Researcher: A loop tyrosine stands out on this target, an HTH LytTR-type domain-containing protein from an unclassified Winogradskyella. The sequence, possibly just one domain, is: MVLNKKITHKFKNTITLKGDNKLDVLKILPEDLVCISSADNYIEVNYLIQDKLHKKLLRNTLKGIQNELPYLLKVHRSHLINPSHFKEWNGSSSIILTEIKVPVSKNYKAALLEVI

The starting minibinder, 76 residues long, is: DESMLLEFFTGAALFMIRRLSVEEIENDRTKEELFARLERILRYFVGGDEEEFRRRRRELRRAFDELWREAREAAQ

Predicted starting complex, target first:
Amino acid sequence: MVLNKKITHKFKNTITLKGDNKLDVLKILPEDLVCISSADNYIEVNYLIQDKLHKKLLRNTLKGIQNELPYLLKVHRSHLINPSHFKEWNGSSSIILTEIKVPVSKNYKAALLEVI
Amino acid sequence: DESMLLEFFTGAALFMIRRLSVEEIENDRTKEELFARLERILRYFVGGDEEEFRRRRRELRRAFDELWREAREAAQ
């Protein structure tokens, strides 16, 4: 890794992801968000702390998250990704991001191909 | 929101740069390849408004060049 904590970041604003409880929050830098997956009434937020992958469950929806964070790309009905974390294809129906693999459904491939 | 877009893309640039090796940060081809990737993402989210895209790209280029310069200095 070339950079540590020495680079001046002009914009240090965190993003805030919330569940139903006001104490159920996650505040991270936008660049540390890797992807968000949904199951039932929960989302699993995959994010980095010091370049290591962490997960947090929040009671929320992918649609609610996209309304707050419009620069996430939907690649599957149950998955949003941060395109900057894309590393490579894993076969024809999944991709490898930072530390995690995510499926890509056929209907979402065209949009993904525009940004990788 | 202009502020949110710049923050998101500056964050994307920072993430991509901080994962480079010392050799890569010295390579101008690598620099332009990373910017091209950011530009494709920007194009996708801005869409077909050419005036907005060109303005946003200029803003992104300035921020990216500054981050790149700072990263090269930090690697020394």
């Amino acid at each position: 890794m070339v950079l540590n904590k020495k680079i001046t970041h002009k914009f240090k604003n965190t993003i805030t992801l919330k569940g139903d409880n006001k104490l159920d929050v996650l505040k991270i830098l936008p660049e540390d968000l890797v992807c968000i997956s949904s199951a039932d009434n929960y989302i699993e937020v995959n994010y980095l702390i010091q370049d290591k992958l962490h997960k947090k469950l929040l009671r929320n929806t992918l649609k609610g998250i996209q309304n707050e964070l419009p620069y996430l790309l939907k690649v599957h009905r149950s998955h949003l990704i941060n395109p900057s974390h894309f590393k490579e294809w894993n076969g024809s129906s999944s991709i490898i991001l930072t530390e995690i693999k995510v499926p890509v459904s056929k209907n979402y491939k065209a949009a993904l191909l525009e940004v990788i | 929101d202009e502020s949110m877009l710049l923050e998101f893309f500056t964050g994307a640039a920072l993430f991509m740069i901080r994962r480079l090796s010392v050799e890569e940060i010295e390579n101008d081809r690598t620099k332009e390849e990373l910017f091209a990737r950011l530009e494709r993402i920007l194009r996708y989210f801005v869409g077909g408004d050419e005036e907005e895209f060109r303005r946003r790209r200029r803003e992104l280029r300035r921020a990216f060049d500054e981050l790149w310069r700072e990263a090269r200095e930090a690697a020394q």

How do they meet?

Modeller: That tyrosine, target Y71, touches binder M4, L5, F8 and F9 from helix 1 and F45 from helix 3. All structures and outcomes here are computed, with each verdict coming from a model's rating of the interface and none from an experiment.

Researcher: What do F8G and F15V do together in binder helix 1?

Modeller: The mutant ranks far worse than the start. F8 originally lies against target Y71, and F15 against target S84, H85 and T98. With both rings gone, no reliable pose emerges, and the loss cannot be divided between them.

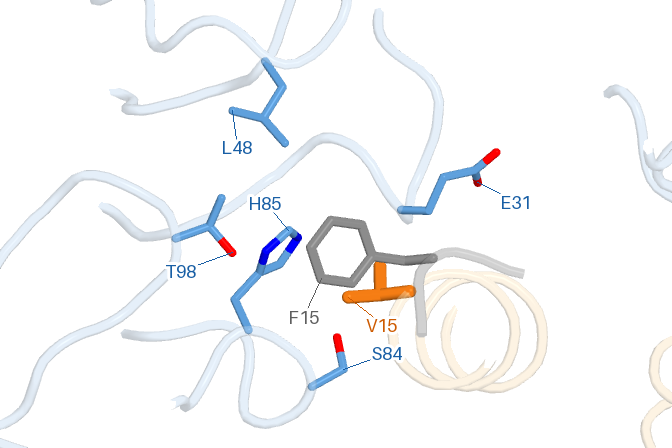
F15V near target E31, S84, H85 and T98, with the old side chain gray, the new one orange and target residues blue. Only one of the repeated predictions is pictured each time, with dashes for its possible hydrogen bonds; only those that persist from model to model count as bonds in the text.

Researcher: And L14V with R19H, in the same helix?

Modeller: Predicted affinity is much lower. Binder L14 touches target I7 and H9, while R19 forms a salt bridge with target D51. The mutant docks differently, with V14 against target I7, K10 and Y71 and H19 hydrogen-bonded to target S84. Losing the charge pair may matter, but neither replacement is isolated.

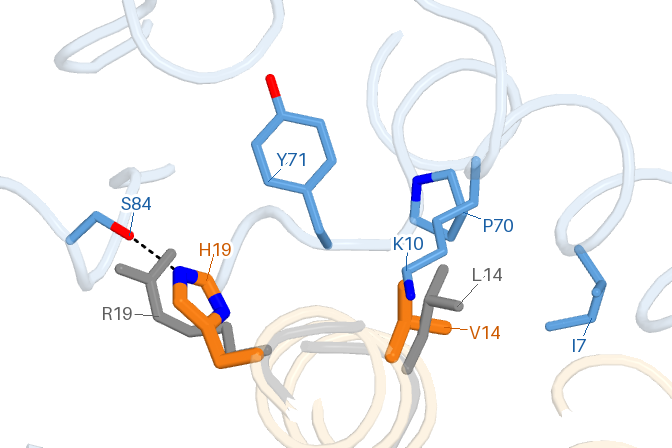
L14V and R19H with target I7, K10, Y71 and S84, the old binder laid onto the new pose.

Researcher: What about R40H in helix 3?

Modeller: It is predicted to be very harmful. Arginine hydrogen-bonds to the backbone of target I116, whereas histidine bonds to target E114. The pose shifts, and binder M4 and L5 leave target Y71. The shorter side chain probably cannot reach the original partner.

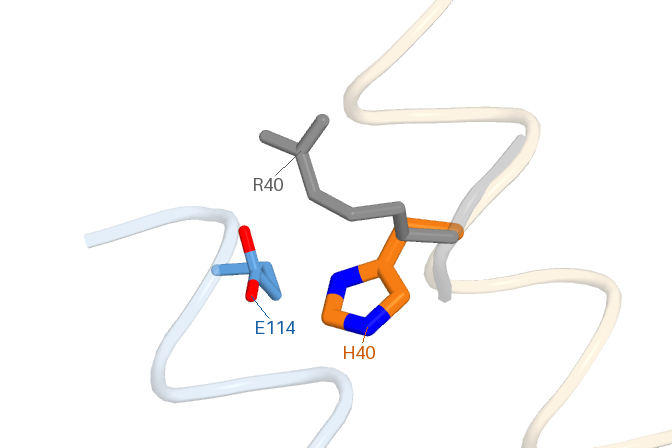
R40H with target E114, the old binder laid onto the new pose.

Researcher: How does E7N in helix 1 fare alongside A63V in helix 4?

Modeller: This pair ranks better and becomes the working design. Binder E7 touches target F11 and hydrogen-bonds to target N13. N7 bonds to that residue's backbone and also touches target P30, although binder L6 loses target F11. A neutral amide can donate a hydrogen bond as well as accept one, which may suit this loop. Position 63 has no lasting target contact in either form, but its share of the gain remains unknown.

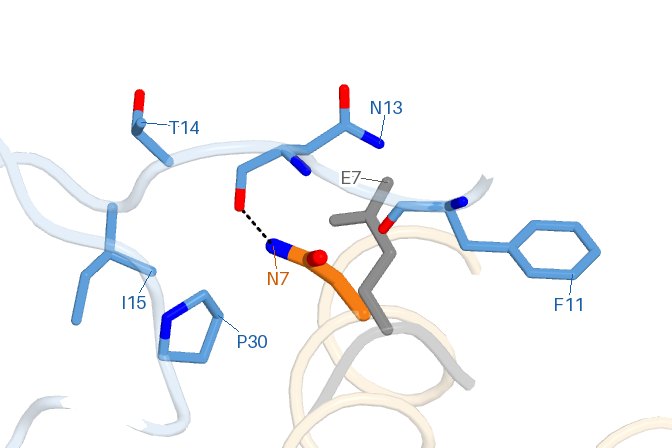
E7N with target F11, N13 and P30.

Researcher: On that design, what does F8G do alone?

Modeller: The mutant is predicted to bind far more weakly. Here binder F8 rests against target Y71, L72 and N82, while glycine only grazes target P30 and Y71. Binder M4 and F9 lose the tyrosine too, suggesting that the ring helps seat its neighbours. Glycine also tends to destabilize helices.

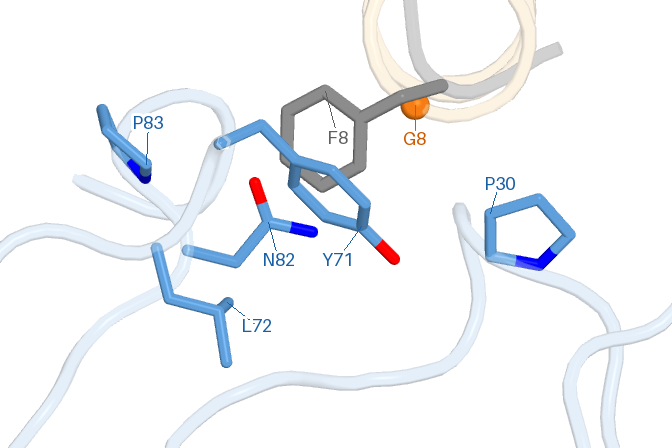
F8G with target P30, Y71, L72 and N82.

Researcher: And F8L together with R19E?

Modeller: That is inferior by the score. Binder L8 contacts target P30, P70 and Y71, but binder M4, L5 and F9 all come off Y71. Reversing the charge at binder position 19 removes the salt bridge to target D51, leaving glutamate only brushing target M1 and K87.

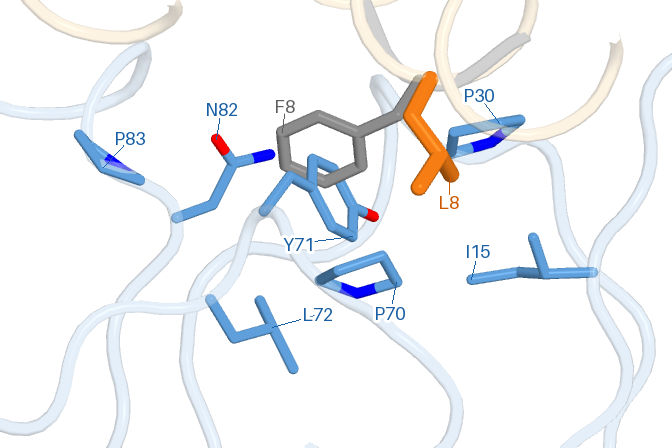
F8L with target P30, P70, Y71 and L72.

Researcher: What does F8L do by itself?

Modeller: It ranks far worse than the working design. Leucine reaches target P30 and Y71, yet binder M4 and L5 again lose Y71. Being hydrophobic seems insufficient here, and the broad, flat ring probably fits better. The drop is smaller with R19E present, so that replacement may soften it, though the contacts do not show how.

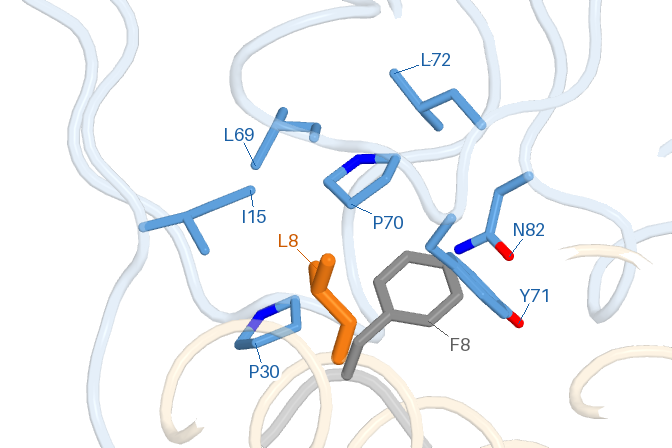
F8L with target P30, Y71, L72 and N82.

Researcher: What happens with L5R in helix 1 and L20F in the following loop?

Modeller: Together they are predicted to be very harmful. Binder L5 leans on target Y71 and L20 skims target M1 and L3, but neither new side chain keeps a stable contact. Binder M4 also loses Y71, and R19 loses target D51. A charged group may suit the tyrosine patch poorly, although L20F could share responsibility.

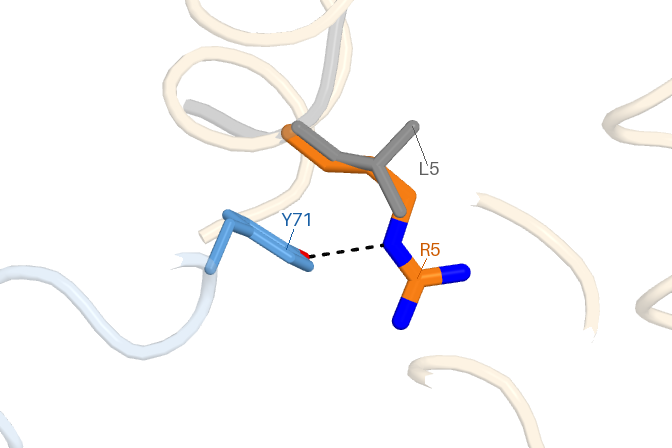
L5R with target Y71.

Researcher: And L14R in helix 1?

Modeller: Predicted affinity is higher, so this becomes the working design, retaining E7N and A63V. Leucine's contacts with target I7 and H9 give way to a salt bridge with target E31. Arginine's length and charge plausibly suit that acidic residue. The gain comes even though binder E66 loses its bridge to target K10 and binder R19 now sits near the like charge of target K87.

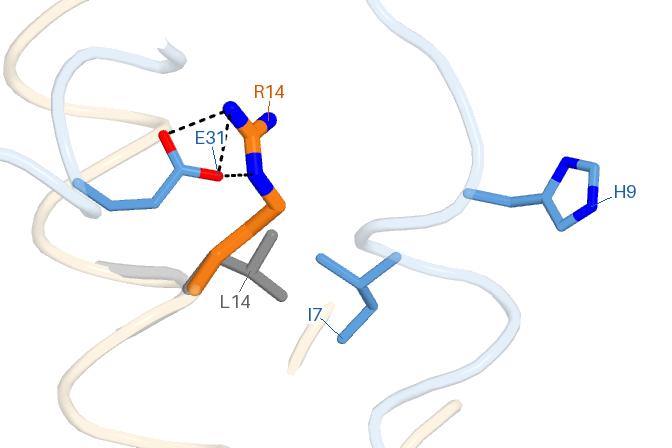
L14R with target I7, H9 and E31.

Researcher: What does R37L do in helix 3?

Modeller: The mutant is greatly inferior by the score. Binder R37 hydrogen-bonds to the backbone of target P83 and F86, which a leucine side chain cannot do. The model finds no dependable pose without it, suggesting that these bonds help position the binder.

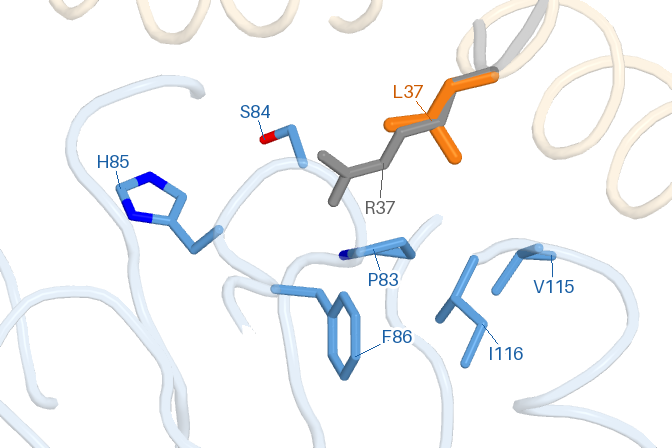
R37L with target P83 and F86, the mutant laid onto the earlier pose.

Researcher: And F15I, back in helix 1?

Modeller: It is predicted to bind much more weakly. Phenylalanine spans target S84, H85 and T98, while isoleucine touches target E31 and H85. The pose moves, breaking the bridges from binder R18 to target D32 and D51 and the bond from binder R37 to target F86. A shorter, branched side chain apparently fails to hold that arrangement.

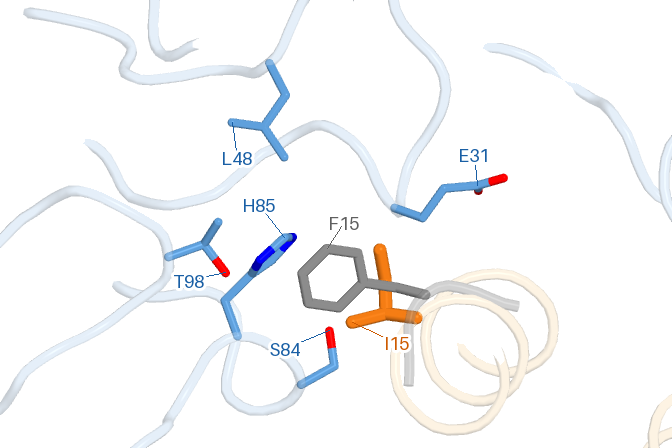
F15I with target E31, S84, H85 and T98.

Researcher: What about F8P with F45A, in helices 1 and 3?

Modeller: They rank far worse. Binder P8 keeps target Y71 but loses P30. Binder F45 lies across target P70, Y71 and L72, whereas alanine scarcely reaches the first two. The binder shifts, and its M4 and L5 leave the patch. Lost aromatic surface and proline's disruption of a helix could both contribute.

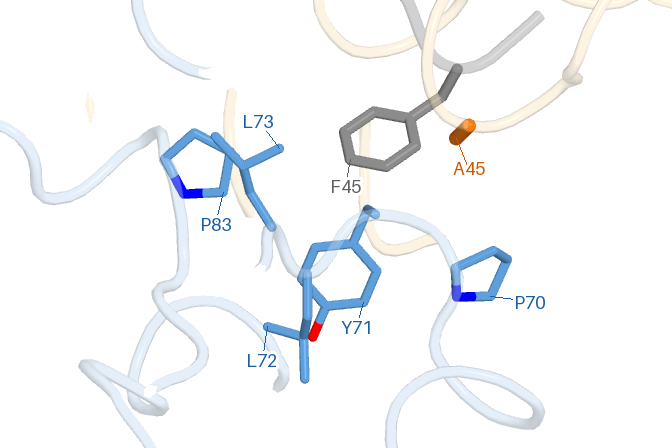
F45A with target P70, Y71 and L72.

Researcher: How does F15V fare alone?

Modeller: Predicted affinity is far lower. Valine touches target E31, S84 and H85 but misses T98, and in the shifted pose binder R18 loses target D32. As with isoleucine, the ring's reach seems to be what is missing.

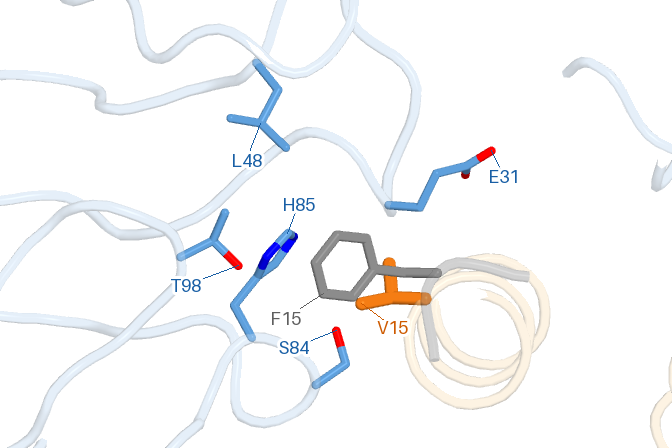
F15V with target E31, S84, H85 and T98.

Researcher: And F8G, now that the working design carries R14?

Modeller: It is again predicted to be very harmful. The ring's packing against target P30 and Y71 dwindles to a glancing touch. Binder M4 and F9 lose Y71, and binder F15 loses target T98. New contacts elsewhere, including binder L5 on target P70, evidently do not compensate.

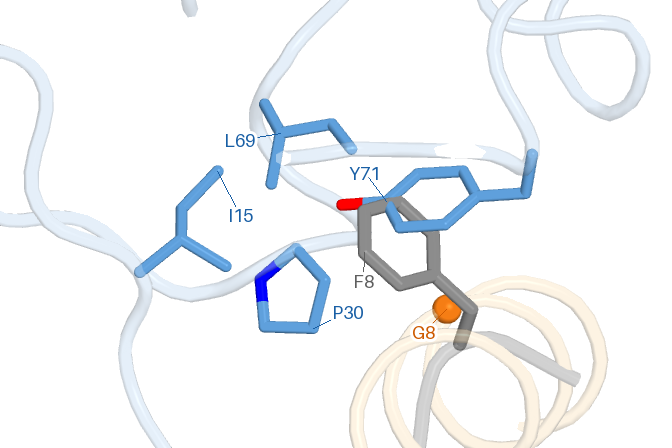
F8G with target P30 and Y71.

Researcher: What does R14F do?

Modeller: By the score it is far inferior. The salt bridge to target E31 disappears, and phenylalanine settles against target F11 in a different pose. Together with the leucine comparison, this suggests that position 14 gains more from positive charge than from hydrophobic bulk.

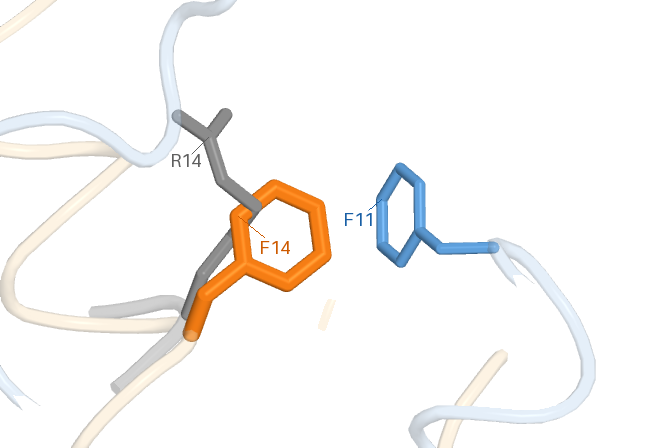
R14F with target F11, the old binder laid onto the new pose.

Researcher: And S3D combined with F15V, both in helix 1?

Modeller: This mutant is predicted to bind far more weakly. Binder S3 has no regular partner, and aspartate just brushes target K5. V15 keeps no consistent contact, the pose shifts, and binder R18 loses target D32 and D51. F15V alone causes a large drop, so the effect of S3D is unclear.

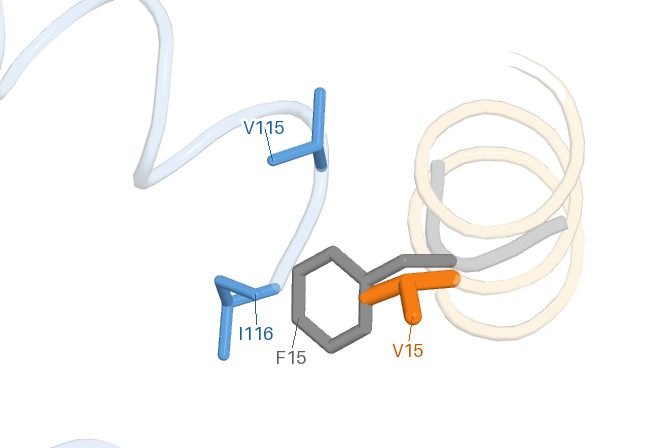
F15V with target V115 and I116, the old binder laid onto the new pose.

Researcher: What about F15V with F45A?

Modeller: The combination ranks much worse. Binder V15 touches target E31 and H85, losing S84 and T98, while binder A45 retains only target Y71. Binder M4, L5 and F9 all lose that tyrosine. F45 may support this cluster, but its replacement never appears alone, so that remains uncertain.

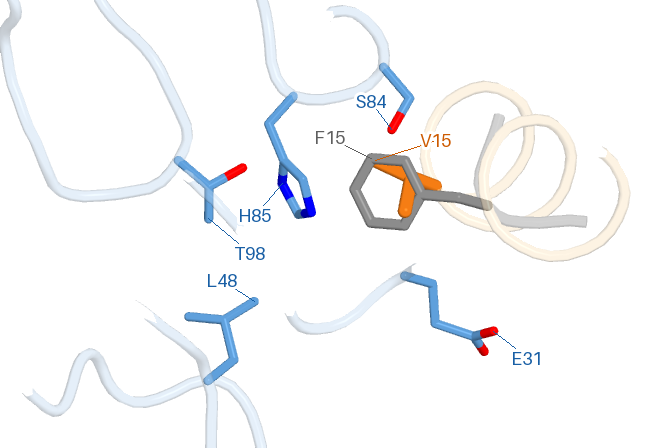
F15V with target E31, S84, H85 and T98.

Researcher: And M16L in helix 1?

Modeller: Predicted affinity is much lower. Binder M16 rests on target S84, and with leucine no trustworthy pose appears. Methionine's flexible, unbranched chain may fit where leucine cannot, but that contact hardly explains so large a loss.

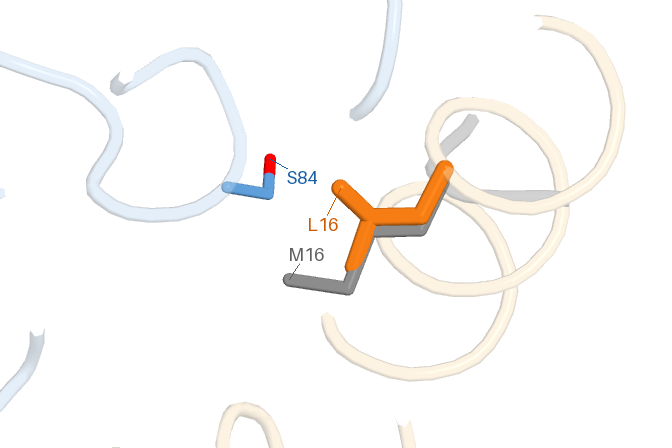
M16L with target S84, the mutant laid onto the earlier pose.

Researcher: What do F8G and F15V do together on the present working design?

Modeller: They are predicted to be very harmful. Binder F8 otherwise covers target P30 and Y71, and F15 covers target S84, H85 and T98. As on the starting design, the pair leaves no credible pose, in keeping with the large loss from each alone.

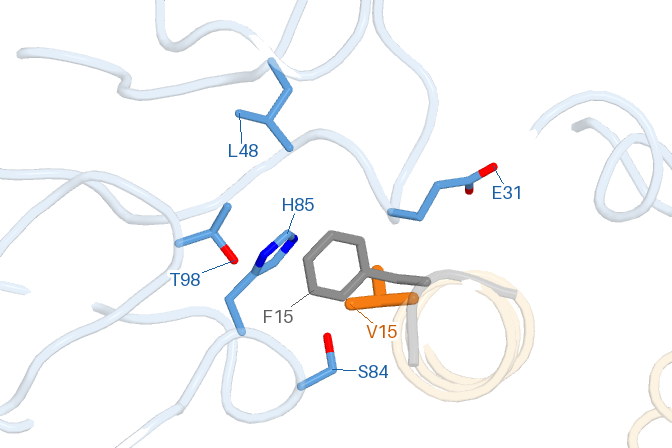
F15V with target E31, S84, H85 and T98.

Researcher: Which design comes out best overall?

Modeller: The one carrying E7N, A63V and L14R, which ranks far better than the start and has a confidently predicted interface. Its sequence is: DESMLLNFFTGAARFMIRRLSVEEIENDRTKEELFARLERILRYFVGGDEEEFRRRRRELRRVFDELWREAREAAQ

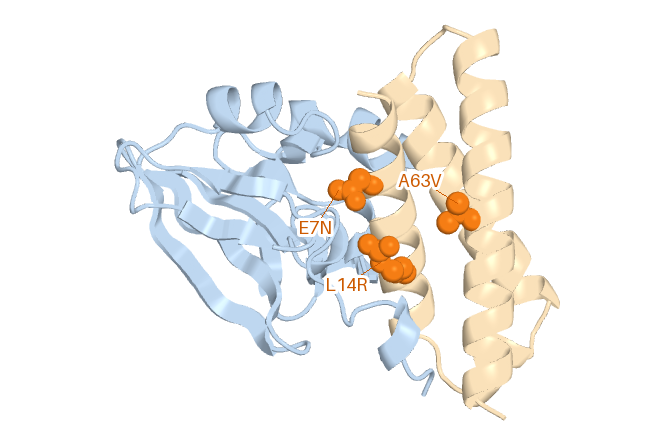
The final complex, with the target pale blue, the binder pale orange and side chains that differ from the start as orange spheres.

Researcher: So what does this target want from a binder?

Modeller: The predictions favor phenylalanine at binder position 8, against target P30 and Y71, and at 15, across target S84, H85 and T98. Binder M4, L5, F9 and F45 complete the hydrophobic cluster around Y71, and binder I41 and Y44 cover target V115, though none of these is changed alone. Methionine is preferred to leucine at binder position 16.

Among polar contacts, they favor binder arginines at 14 for target E31, and at 37 and 40 for the target backbone at P83, F86 and I116. Binder R18 pairs with target D32 and D51 in the best design, and N7 bonds to target N13, although its benefit is seen only alongside V63. The predictions argue against shrinking the rings at 8 and 15, putting a hydrophobic side chain at 14, or exchanging the backbone-binding arginines for shorter residues.